The target is a thioesterase from Roseibacillus.

Target sequence: MAWSYRRQVTFPETDASGRVHFTSVLKWAEEAEHQFLAEKGIAVLTPEGGWPRVGVQCDYRLPFAFGDEFEVELVLAQMGRKSLRWSFRILNVSSDVAAEGEMTTVFVEQGEATEIPQAVRALLDE

Starting nanobody, numbered sequentially along the chain: EVQLVESGGGLVQPGGSLRLSCTTSTSISDFYVLGWYRQAPGKQRELVASIFSLGGTSYADSMKGRFTISRDNARNTVFLEMNNLTTEDTAVYYCNAGRLVRFGSRENYWGQGTQVTVSS

The two are predicted to dock like this:
Amino acid sequence: MAWSYRRQVTFPETDASGRVHFTSVLKWAEEAEHQFLAEKGIAVLTPEGGWPRVGVQCDYRLPFAFGDEFEVELVLAQMGRKSLRWSFRILNVSSDVAAEGEMTTVFVEQGEATEIPQAVRALLDE
Amino acid sequence: EVQLVESGGGLVQPGGSLRLSCTTSTSISDFYVLGWYRQAPGKQRELVASIFSLGGTSYADSMKGRFTISRDNARNTVFLEMNNLTTEDTAVYYCNAGRLVRFGSRENYWGQGTQVTVSS
């Protein structure tokens, strides 16, 4: 089931065209992922490591402007041995898909990609 | 110590509305995430809604469109507006706050809960 995250576009997320810059949309997908992990009690970053992003794909369809509300629908599409594949959709207030894509993160400990700990897997499956 | 105090629960008829409040003993800007959970008799506690430090929100699917989480930083208060209530919404509602510790780990604080009963 998709996890949903919504807020309003802030002024710094727009560019000279008056529209949201495409990179802000990628940051919204990451922001949603980080809040999902926070809700589950999973640290985004530890002294030993974190979840570097190793791949991103995004198709853009509809624009946003300052003050618009957006909604990120986030799905953990695949839990691999060392990696997570996330699917996301960005919806506008009419529930139209304004952008969609995927992200891949890798669990890193002490500078090396390593297996996702079972305790973390358990939290992700909740 | 951080303390969370819920209020606003009570008895309401189906289709009715309630607003829950949770007041924190420290500044709510200290918390990375604030949320509402509920536990119905015989069921596990479930997340209802969360609000994050950037102002973003998340809702469980069954509450989407009916419930609104918000906060007032000046009053150290988080709210849950509940509309179109049904008997399935009967539960004890708990306030939760997560504080950032070093490197993004989370400390959790819980209130004692407030009862919401939806009955005709």
């Amino acid at each position: 089931m998709a996890w949903s995250y919504r807020r309003q576009v802030t002024f710094p997320e727009t560019d000279a065209s008056g529209r949201v810059h495409f990179t802000s949309v990628l940051k919204w997908a990451e922001e949603a992922e980080h809040q999902f992990l926070a809700e589950k009690g999973i640290a985004v970053l530890t002294p030993e490591g974190g979840w570097p992003r190793v791949g991103v794909q995004c198709d853009y369809r509809l624009p946003f402007a300052f003050g618009d509300e957006f909604e990120v629908e986030l799905v953990l599409a695949q839990m691999g041995r060392k990696s997570l594949r996330w699917s996301f959709r960005i919806l506008n207030v009419s529930s139209d898909v304004a952008a969609e894509g995927e992200m891949t993160t890798v669990f890193v400990e002490q500078g090396e990609a390593t297996e996702i700990p079972q305790a973390v897997r358990a939290l992700l499956d909740e | 110590e951080v303390q969370l105090v819920e209020s606003g629960g009570g008895l309401v008829q189906p289709g009715g509305s309630l607003r829950l409040s949770c007041t924190t003993s420290t500044s709510i800007s200290d918390f990375y995430v604030l949320g509402w959970y509920r536990q119905a008799p015989g069921k596990q506690r479930e997340l209802v809604a969360s609000i994050f430090s950037l102002g973003g929100t998340s809702y469980a699917d069954s509450m989407k469109g009916r419930f609104t989480i918000s906060r007032d930083n000046a009053r150290n208060t988080v709210f849950l507006e509940m509309n179109n209530l049904t008997t399935e919404d009967t539960a004890v509602y708990y306030c939760n706050a997560g504080r950032l510790v070093r490197f993004g780990s989370r400390e959790n604080y819980w209130g004692q809960g407030t009862q919401v009963t939806v009955s005709s």

Every structure and binding effect described here comes from computation rather than measurement.

The binder bearing G to W at position 56 and S to H at position 58, both in CDR2, is predicted to engage the target less tightly than the running best, the starting design. G56 skims the target's Y5, R6 and R7, while S58 lies against target W3 and hydrogen-bonds to it and to the S4 backbone. The variant cannot be placed reliably. Crowding at this strand is plausible, but neither swap can be singled out.

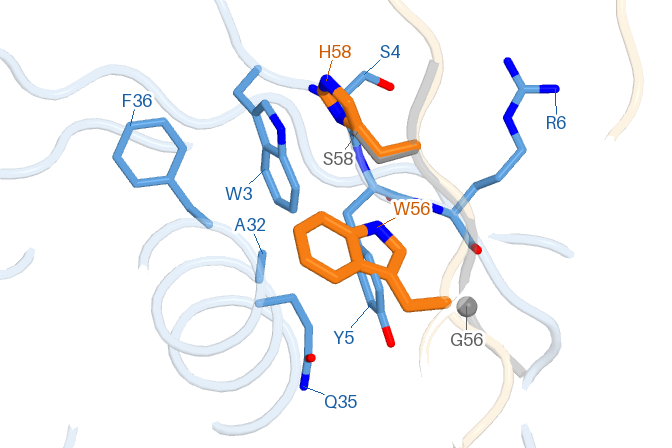
G to W at 56 and S to H at 58, overlaid on the earlier pose near target W3, S4, Y5 and R6, with old side chains gray, new ones orange and target residues blue. Dashes in these pictures mark polar contacts in a single prediction; some don't hold up in repeat predictions, and the text doesn't count them.

The variant with T to D at position 57 in CDR2 and R to W at position 106 in CDR3 is predicted to reduce affinity. T57 pairs backbone to backbone with target R6, and R106 hydrogen-bonds to the backbone of target A38. Aspartate could in principle keep the backbone pairing, but no dependable pose emerges to show which swap matters.

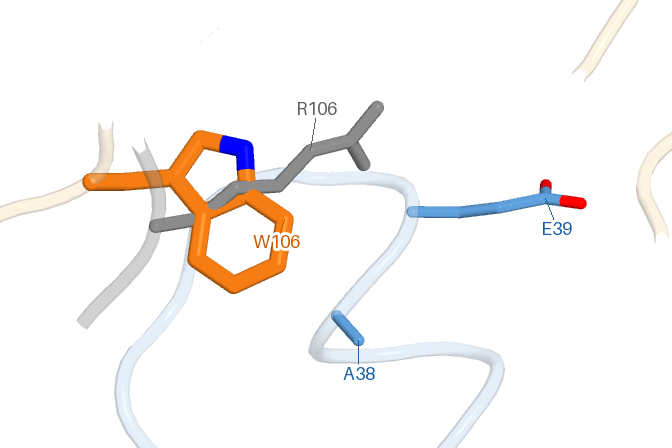
R to W at 106, overlaid on the earlier pose beside target A38 and E39.

The variant with G to T at position 56 should, by prediction, bind less tightly than the running best. Its placement is uncertain, even with S58 intact. Glycine makes only glancing contact with target Y5 to R7, so its value may lie in taking up little room or in allowing a backbone shape that branched threonine resists.

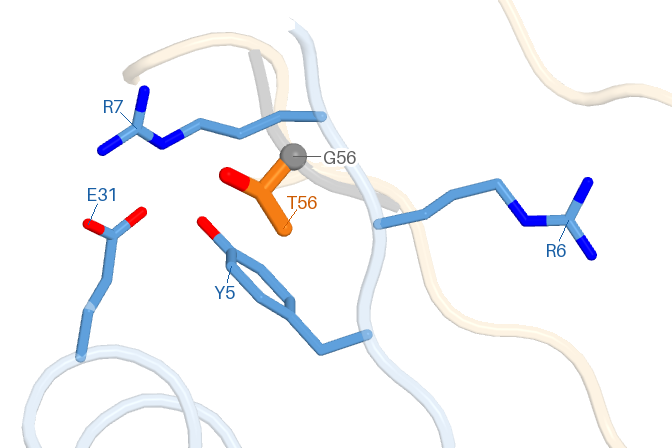
G to T at 56, overlaid on the earlier pose near target Y5, R6, R7 and E31.

The binder bearing F to L at position 52 and G to D at position 55 is predicted to hold the target less tightly than the running best. In CDR2, F52 nestles among target W3, Y5, Q35 and E39, and G55 grazes R6 and R7. Those arginines might seem to invite an aspartate, but the variant has no trustworthy pose, and the effects of the swaps cannot be separated.

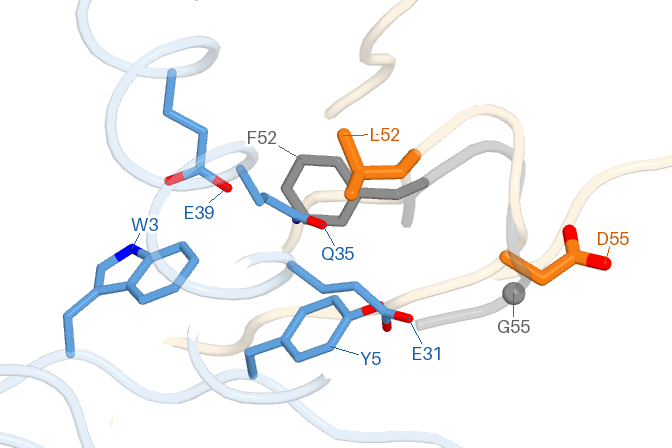
F to L at 52 and G to D at 55, with target W3, Y5, E31, Q35 and E39.

Swapping S to P at position 58 is computed to reduce affinity. The serine's hydrogen bonds to target W3 and the S4 backbone give way to an unresolved binding mode. Proline has neither a hydroxyl nor a backbone NH, and it restricts the chain, any of which could upset the fit along the target's strand.

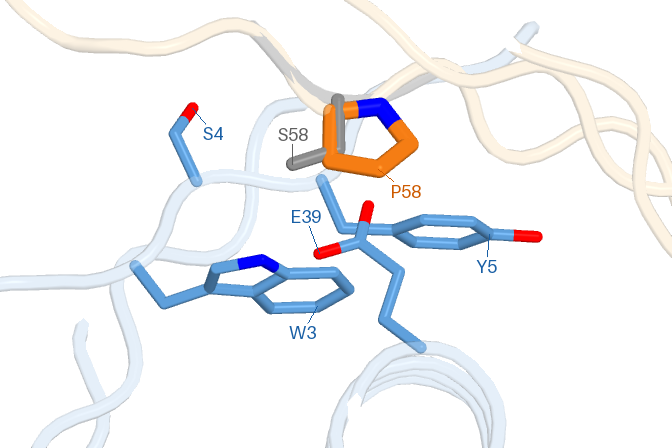
S to P at 58, overlaid on the earlier pose with target W3, S4, Y5 and E39.

The variant with S to N at position 50 and F to N at position 52 is expected to bind less tightly than the running best. S50, in CDR2, hydrogen-bonds to target E39, next to the patch that F52 covers. Asparagine can form hydrogen bonds but offers little nonpolar surface to target W3 and Y5. With both swaps present and no reliable pose, that explanation is tentative.

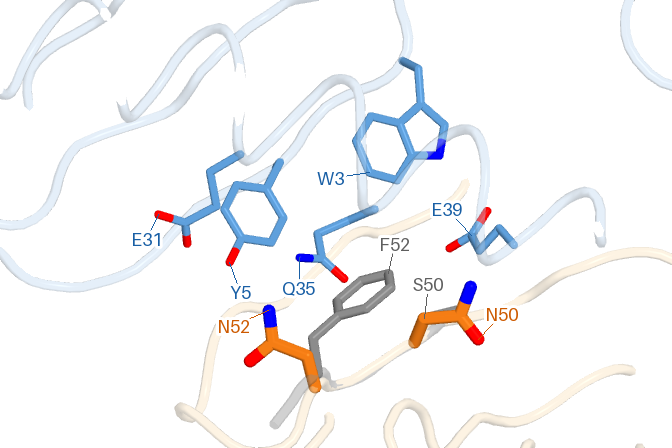
S to N at 50 and F to N at 52, overlaid on the earlier pose with target W3, Y5, Q35 and E39.

The binder bearing F to W at position 52 is predicted to engage the target less tightly than the running best. Tryptophan keeps the aromatic character, yet the model no longer settles on a position for the binder. The space between target W3, Y5, Q35 and E39 apparently selects for shape too, and the larger ring may not fit.

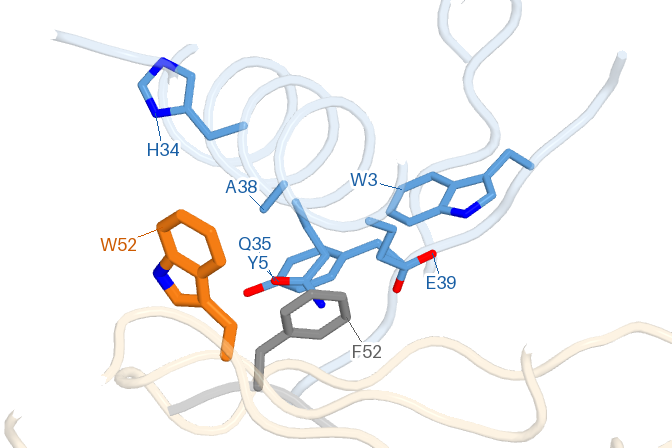
F to W at 52, among target W3, Y5, H34, Q35, A38 and E39.

The CDR3 variant with L to I at position 100, F to L at position 103 and G to T at position 104 is predicted to enhance affinity, and becomes the running best. L100 has no lasting target contact, whereas I100 rests against target A38, G41, I42 and A43. F103 lies on target T46 and P47, whereas L103 meets F107 and V120 and forms a backbone hydrogen bond with A43. G104 only brushes target A43 and L45, whereas T104 sits against A119, V120 and L123. The loop seems to reseat itself on a largely nonpolar surface, a gain that belongs to the swaps as a group.

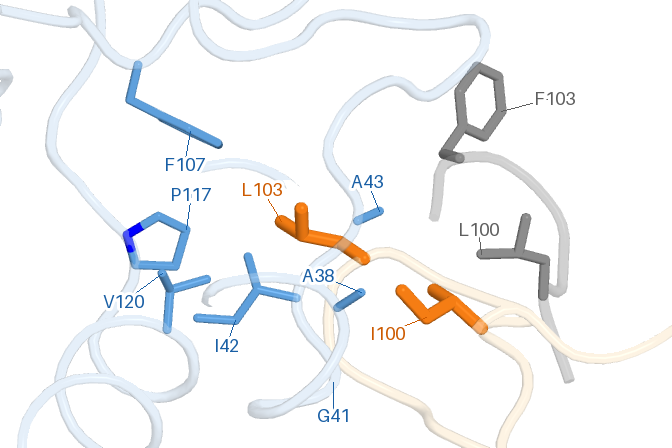
L to I at 100 and F to L at 103, with the old binder overlaid on the new pose near target A38, A43, F107 and V120.

The variant with R to S at position 102 in CDR3 should, by prediction, bind more tightly than the running best, and it is carried forward. Arginine and serine both make only marginal contact with target A43, so the contacts do not explain the gain.

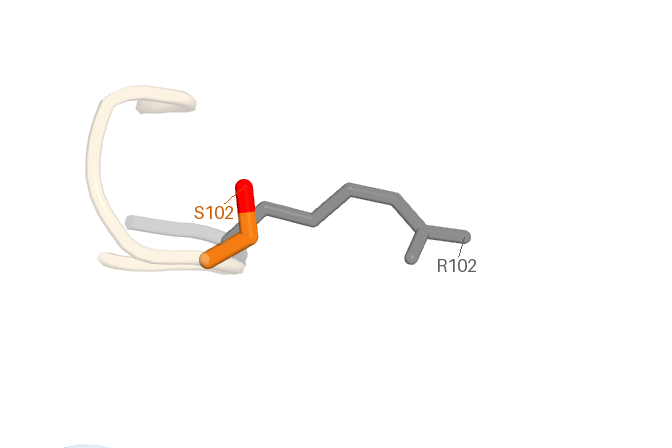
R to S at 102, with no target residue close enough to be drawn.

The binder bearing F to L at position 52, this time as a lone swap, is predicted to engage the target much less tightly than the running best. Even with the revised CDR3, it cannot be placed dependably. Leucine is hydrophobic but lacks a flat ring, which suggests that nonpolar character alone does not satisfy target W3, Y5, Q35 and E39.

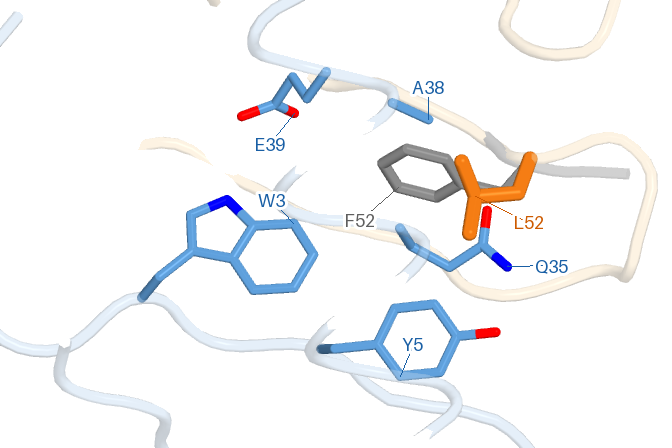
F to L at 52, overlaid on the earlier pose with target W3, Y5, Q35, A38 and E39.

The variant with Y to A at position 32 in CDR1 and V to I at position 101 in CDR3 is predicted to enhance affinity greatly, and becomes the running best. Y32 has no consistent target contact, and A32 just reaches target Q35 and A38. Position 101 makes no stable contact with either side chain, while the binder's I100 re-establishes contact with A38. Removing tyrosine's bulk may let the loops settle against this helix, but neither swap is isolated, and such small contact changes leave the size of the gain unexplained.

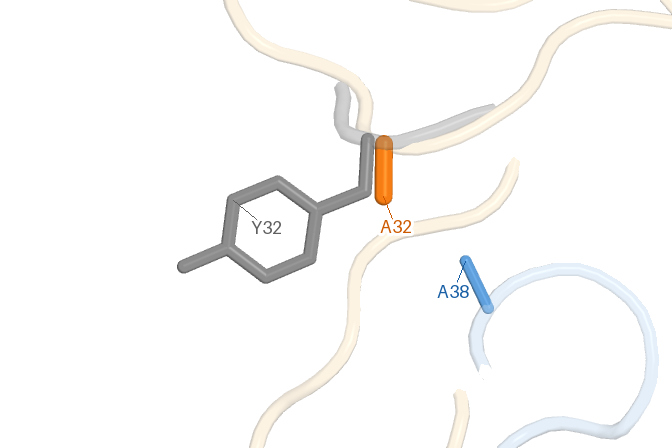
Y to A at 32, beside target A38.

The variant with L to V at position 103, T to D at position 104 and R to E at position 106 is expected to bind much less tightly than the running best. V103 keeps the backbone bond to target A43 and the contact with F107, but touches T46 instead of V120. D104 loses target L123 and puts a charge beside nonpolar A119 and V120. E106 stays against target G41 but lacks the hydrogen bond that R106 by now makes to the E39 backbone. The binder's I100 also loses A38. Any of these changes could contribute.

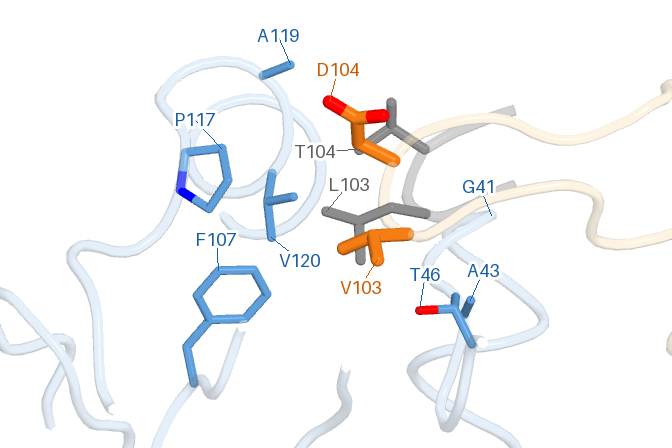
L to V at 103 and T to D at 104, near target A43, T46, F107, A119 and V120.

The binder bearing S to M at position 58 is predicted to engage the target far less tightly than the running best, and its pose is unreliable. Methionine might seem a good partner for target W3, but it is longer than serine and has no hydroxyl. Together with the histidine and proline variants, this suggests that the site beside W3 and S4 needs a small hydrogen-bonding residue.

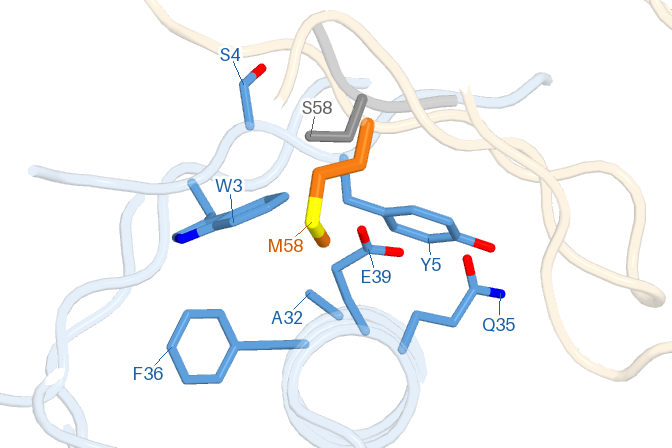
S to M at 58, with target W3, S4, Y5, Q35, F36 and E39.

Swapping L to G at position 103 is computed to reduce affinity sharply. The backbone hydrogen bond to target A43 survives, but the contacts with F107 and V120 disappear, and the binder's T104 loses A119. Backbone pairing therefore seems insufficient without a side chain that reaches into the hydrophobic patch, which would also fit the shorter valine's failure to reach V120.

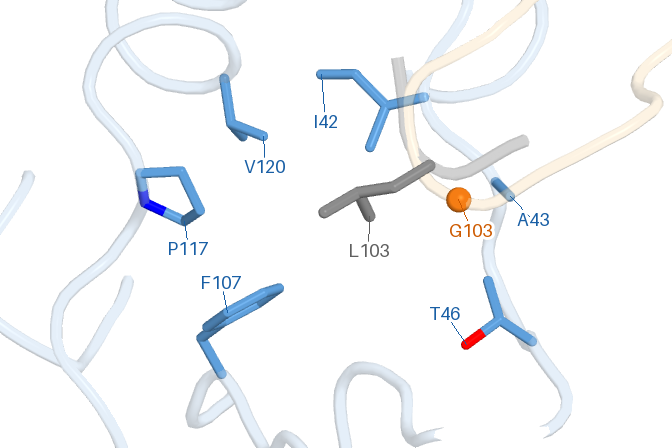
L to G at 103, near target I42, A43, T46, F107, P117 and V120.

The variant with R to T at position 106 should, by prediction, bind far less tightly than the running best. Threonine still lies against target G41, but hydrogen-bonds to its backbone instead of that of E39. The rest of CDR3 shifts: L103 gains target A43 and G49 but loses V120, I100 loses G41, and T104 loses A119. Arginine's long reach to the end of the target helix may keep the whole loop in register.

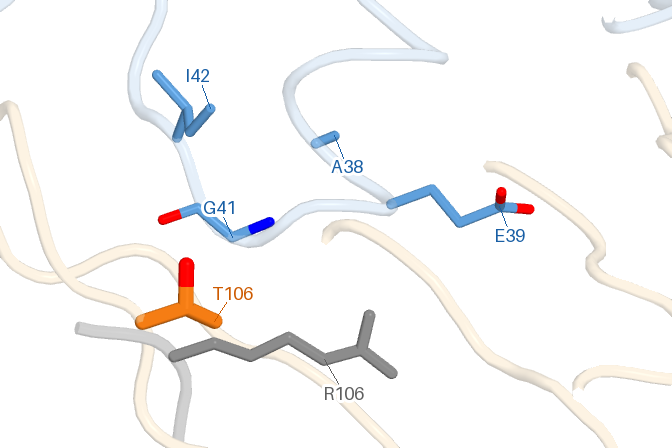
R to T at 106, with target A38, E39, G41 and I42.

The binder bearing F to E at position 52 is predicted to engage the target much less tightly than the running best. No convincing pose remains. Glutamate gives up the ring that lies against target W3 and Y5, and would bring a negative charge close to E39, so both lost packing and repulsion are plausible causes.

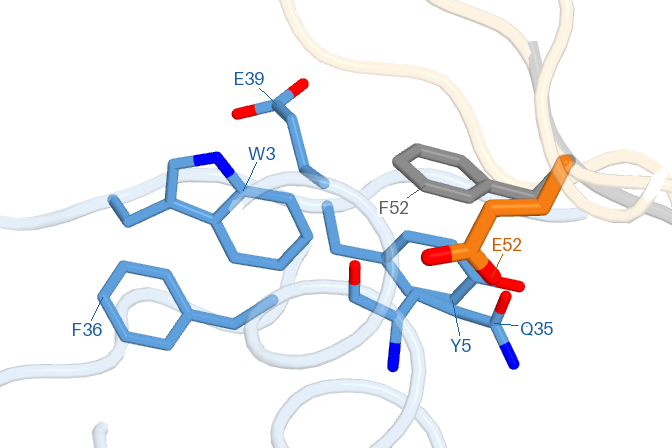
F to E at 52, overlaid on the earlier pose with target W3, Y5, Q35, F36 and E39.

Swapping G to A at position 56 is predicted to reduce affinity greatly. A single added methyl group leaves the binder without a dependable placement, as in the threonine and tryptophan variants. Glycine's faint contacts with target Y5 to R7 say little about why. A very close approach, or a backbone conformation favored only by glycine, would fit all these results.

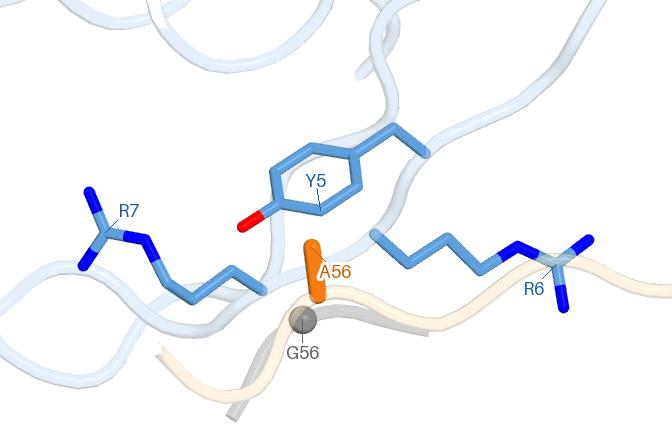
G to A at 56, overlaid on the earlier pose beside target Y5, R6 and R7.

The variant with L to F at position 54, S to P at position 58 and I to P at position 100 is expected to bind much less tightly than the running best. These swaps disturb L54 in CDR2 against target E31, S58 at W3 and S4, and I100 against A38, G41 and A43. The resulting pose is uncertain. Proline at 58 is unfavorable alone in the starting design, so little can be concluded about the other swaps.

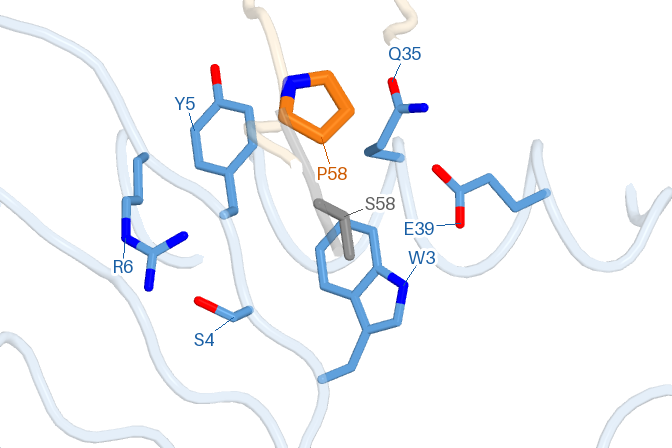
S to P at 58, with target W3, S4, Y5, R6, Q35 and E39.

The best design overall carries Y to A at position 32, L to I at 100, V to I at 101, R to S at 102, F to L at 103 and G to T at 104. It is predicted to bind much more tightly than the start, with a confidently modelled interface.

Final sequence: EVQLVESGGGLVQPGGSLRLSCTTSTSISDFAVLGWYRQAPGKQRELVASIFSLGGTSYADSMKGRFTISRDNARNTVFLEMNNLTTEDTAVYYCNAGRIISLTSRENYWGQGTQVTVSS

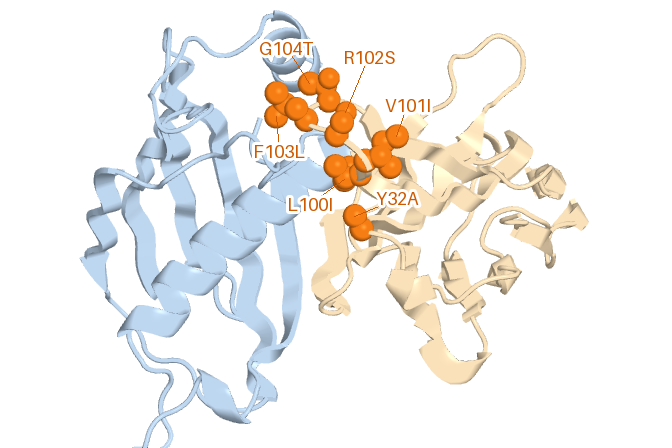
The whole final complex, with the target pale blue, the binder pale orange and side chains that differ from the start as orange spheres.

The predictions favor keeping the binder's CDR2 as it starts. Position 52 wants phenylalanine against target W3, Y5, Q35 and E39, position 56 wants glycine, and position 58 wants serine beside W3 and S4. Other binder contacts persist but are not tested individually: framework L47 and CDR2 S50 at target E39, L54 at E31, the T57 backbone at R6, and framework K64, which forms a salt bridge with E71 despite the like charge of R6 nearby.

In CDR3, the predictions favor moderately sized, uncharged side chains on the target's nonpolar surface: I100 at target A38, G41 and A43, L103 at F107 and V120 with its backbone bonded to A43, and T104 at A119, V120 and L123. They also favor the long arginine at 106, reaching the target's E39 backbone. At the margins, serine at 102 is preferred to arginine, and A32 and I101 are supported as a pair.

The changes they disfavor are smaller, larger or charged replacements for F52, any side chain at 56, bulk or proline at 58, and trimming L103 or R106. Acidic residues at 104 and 106 are also suspect, though they appear only in combination.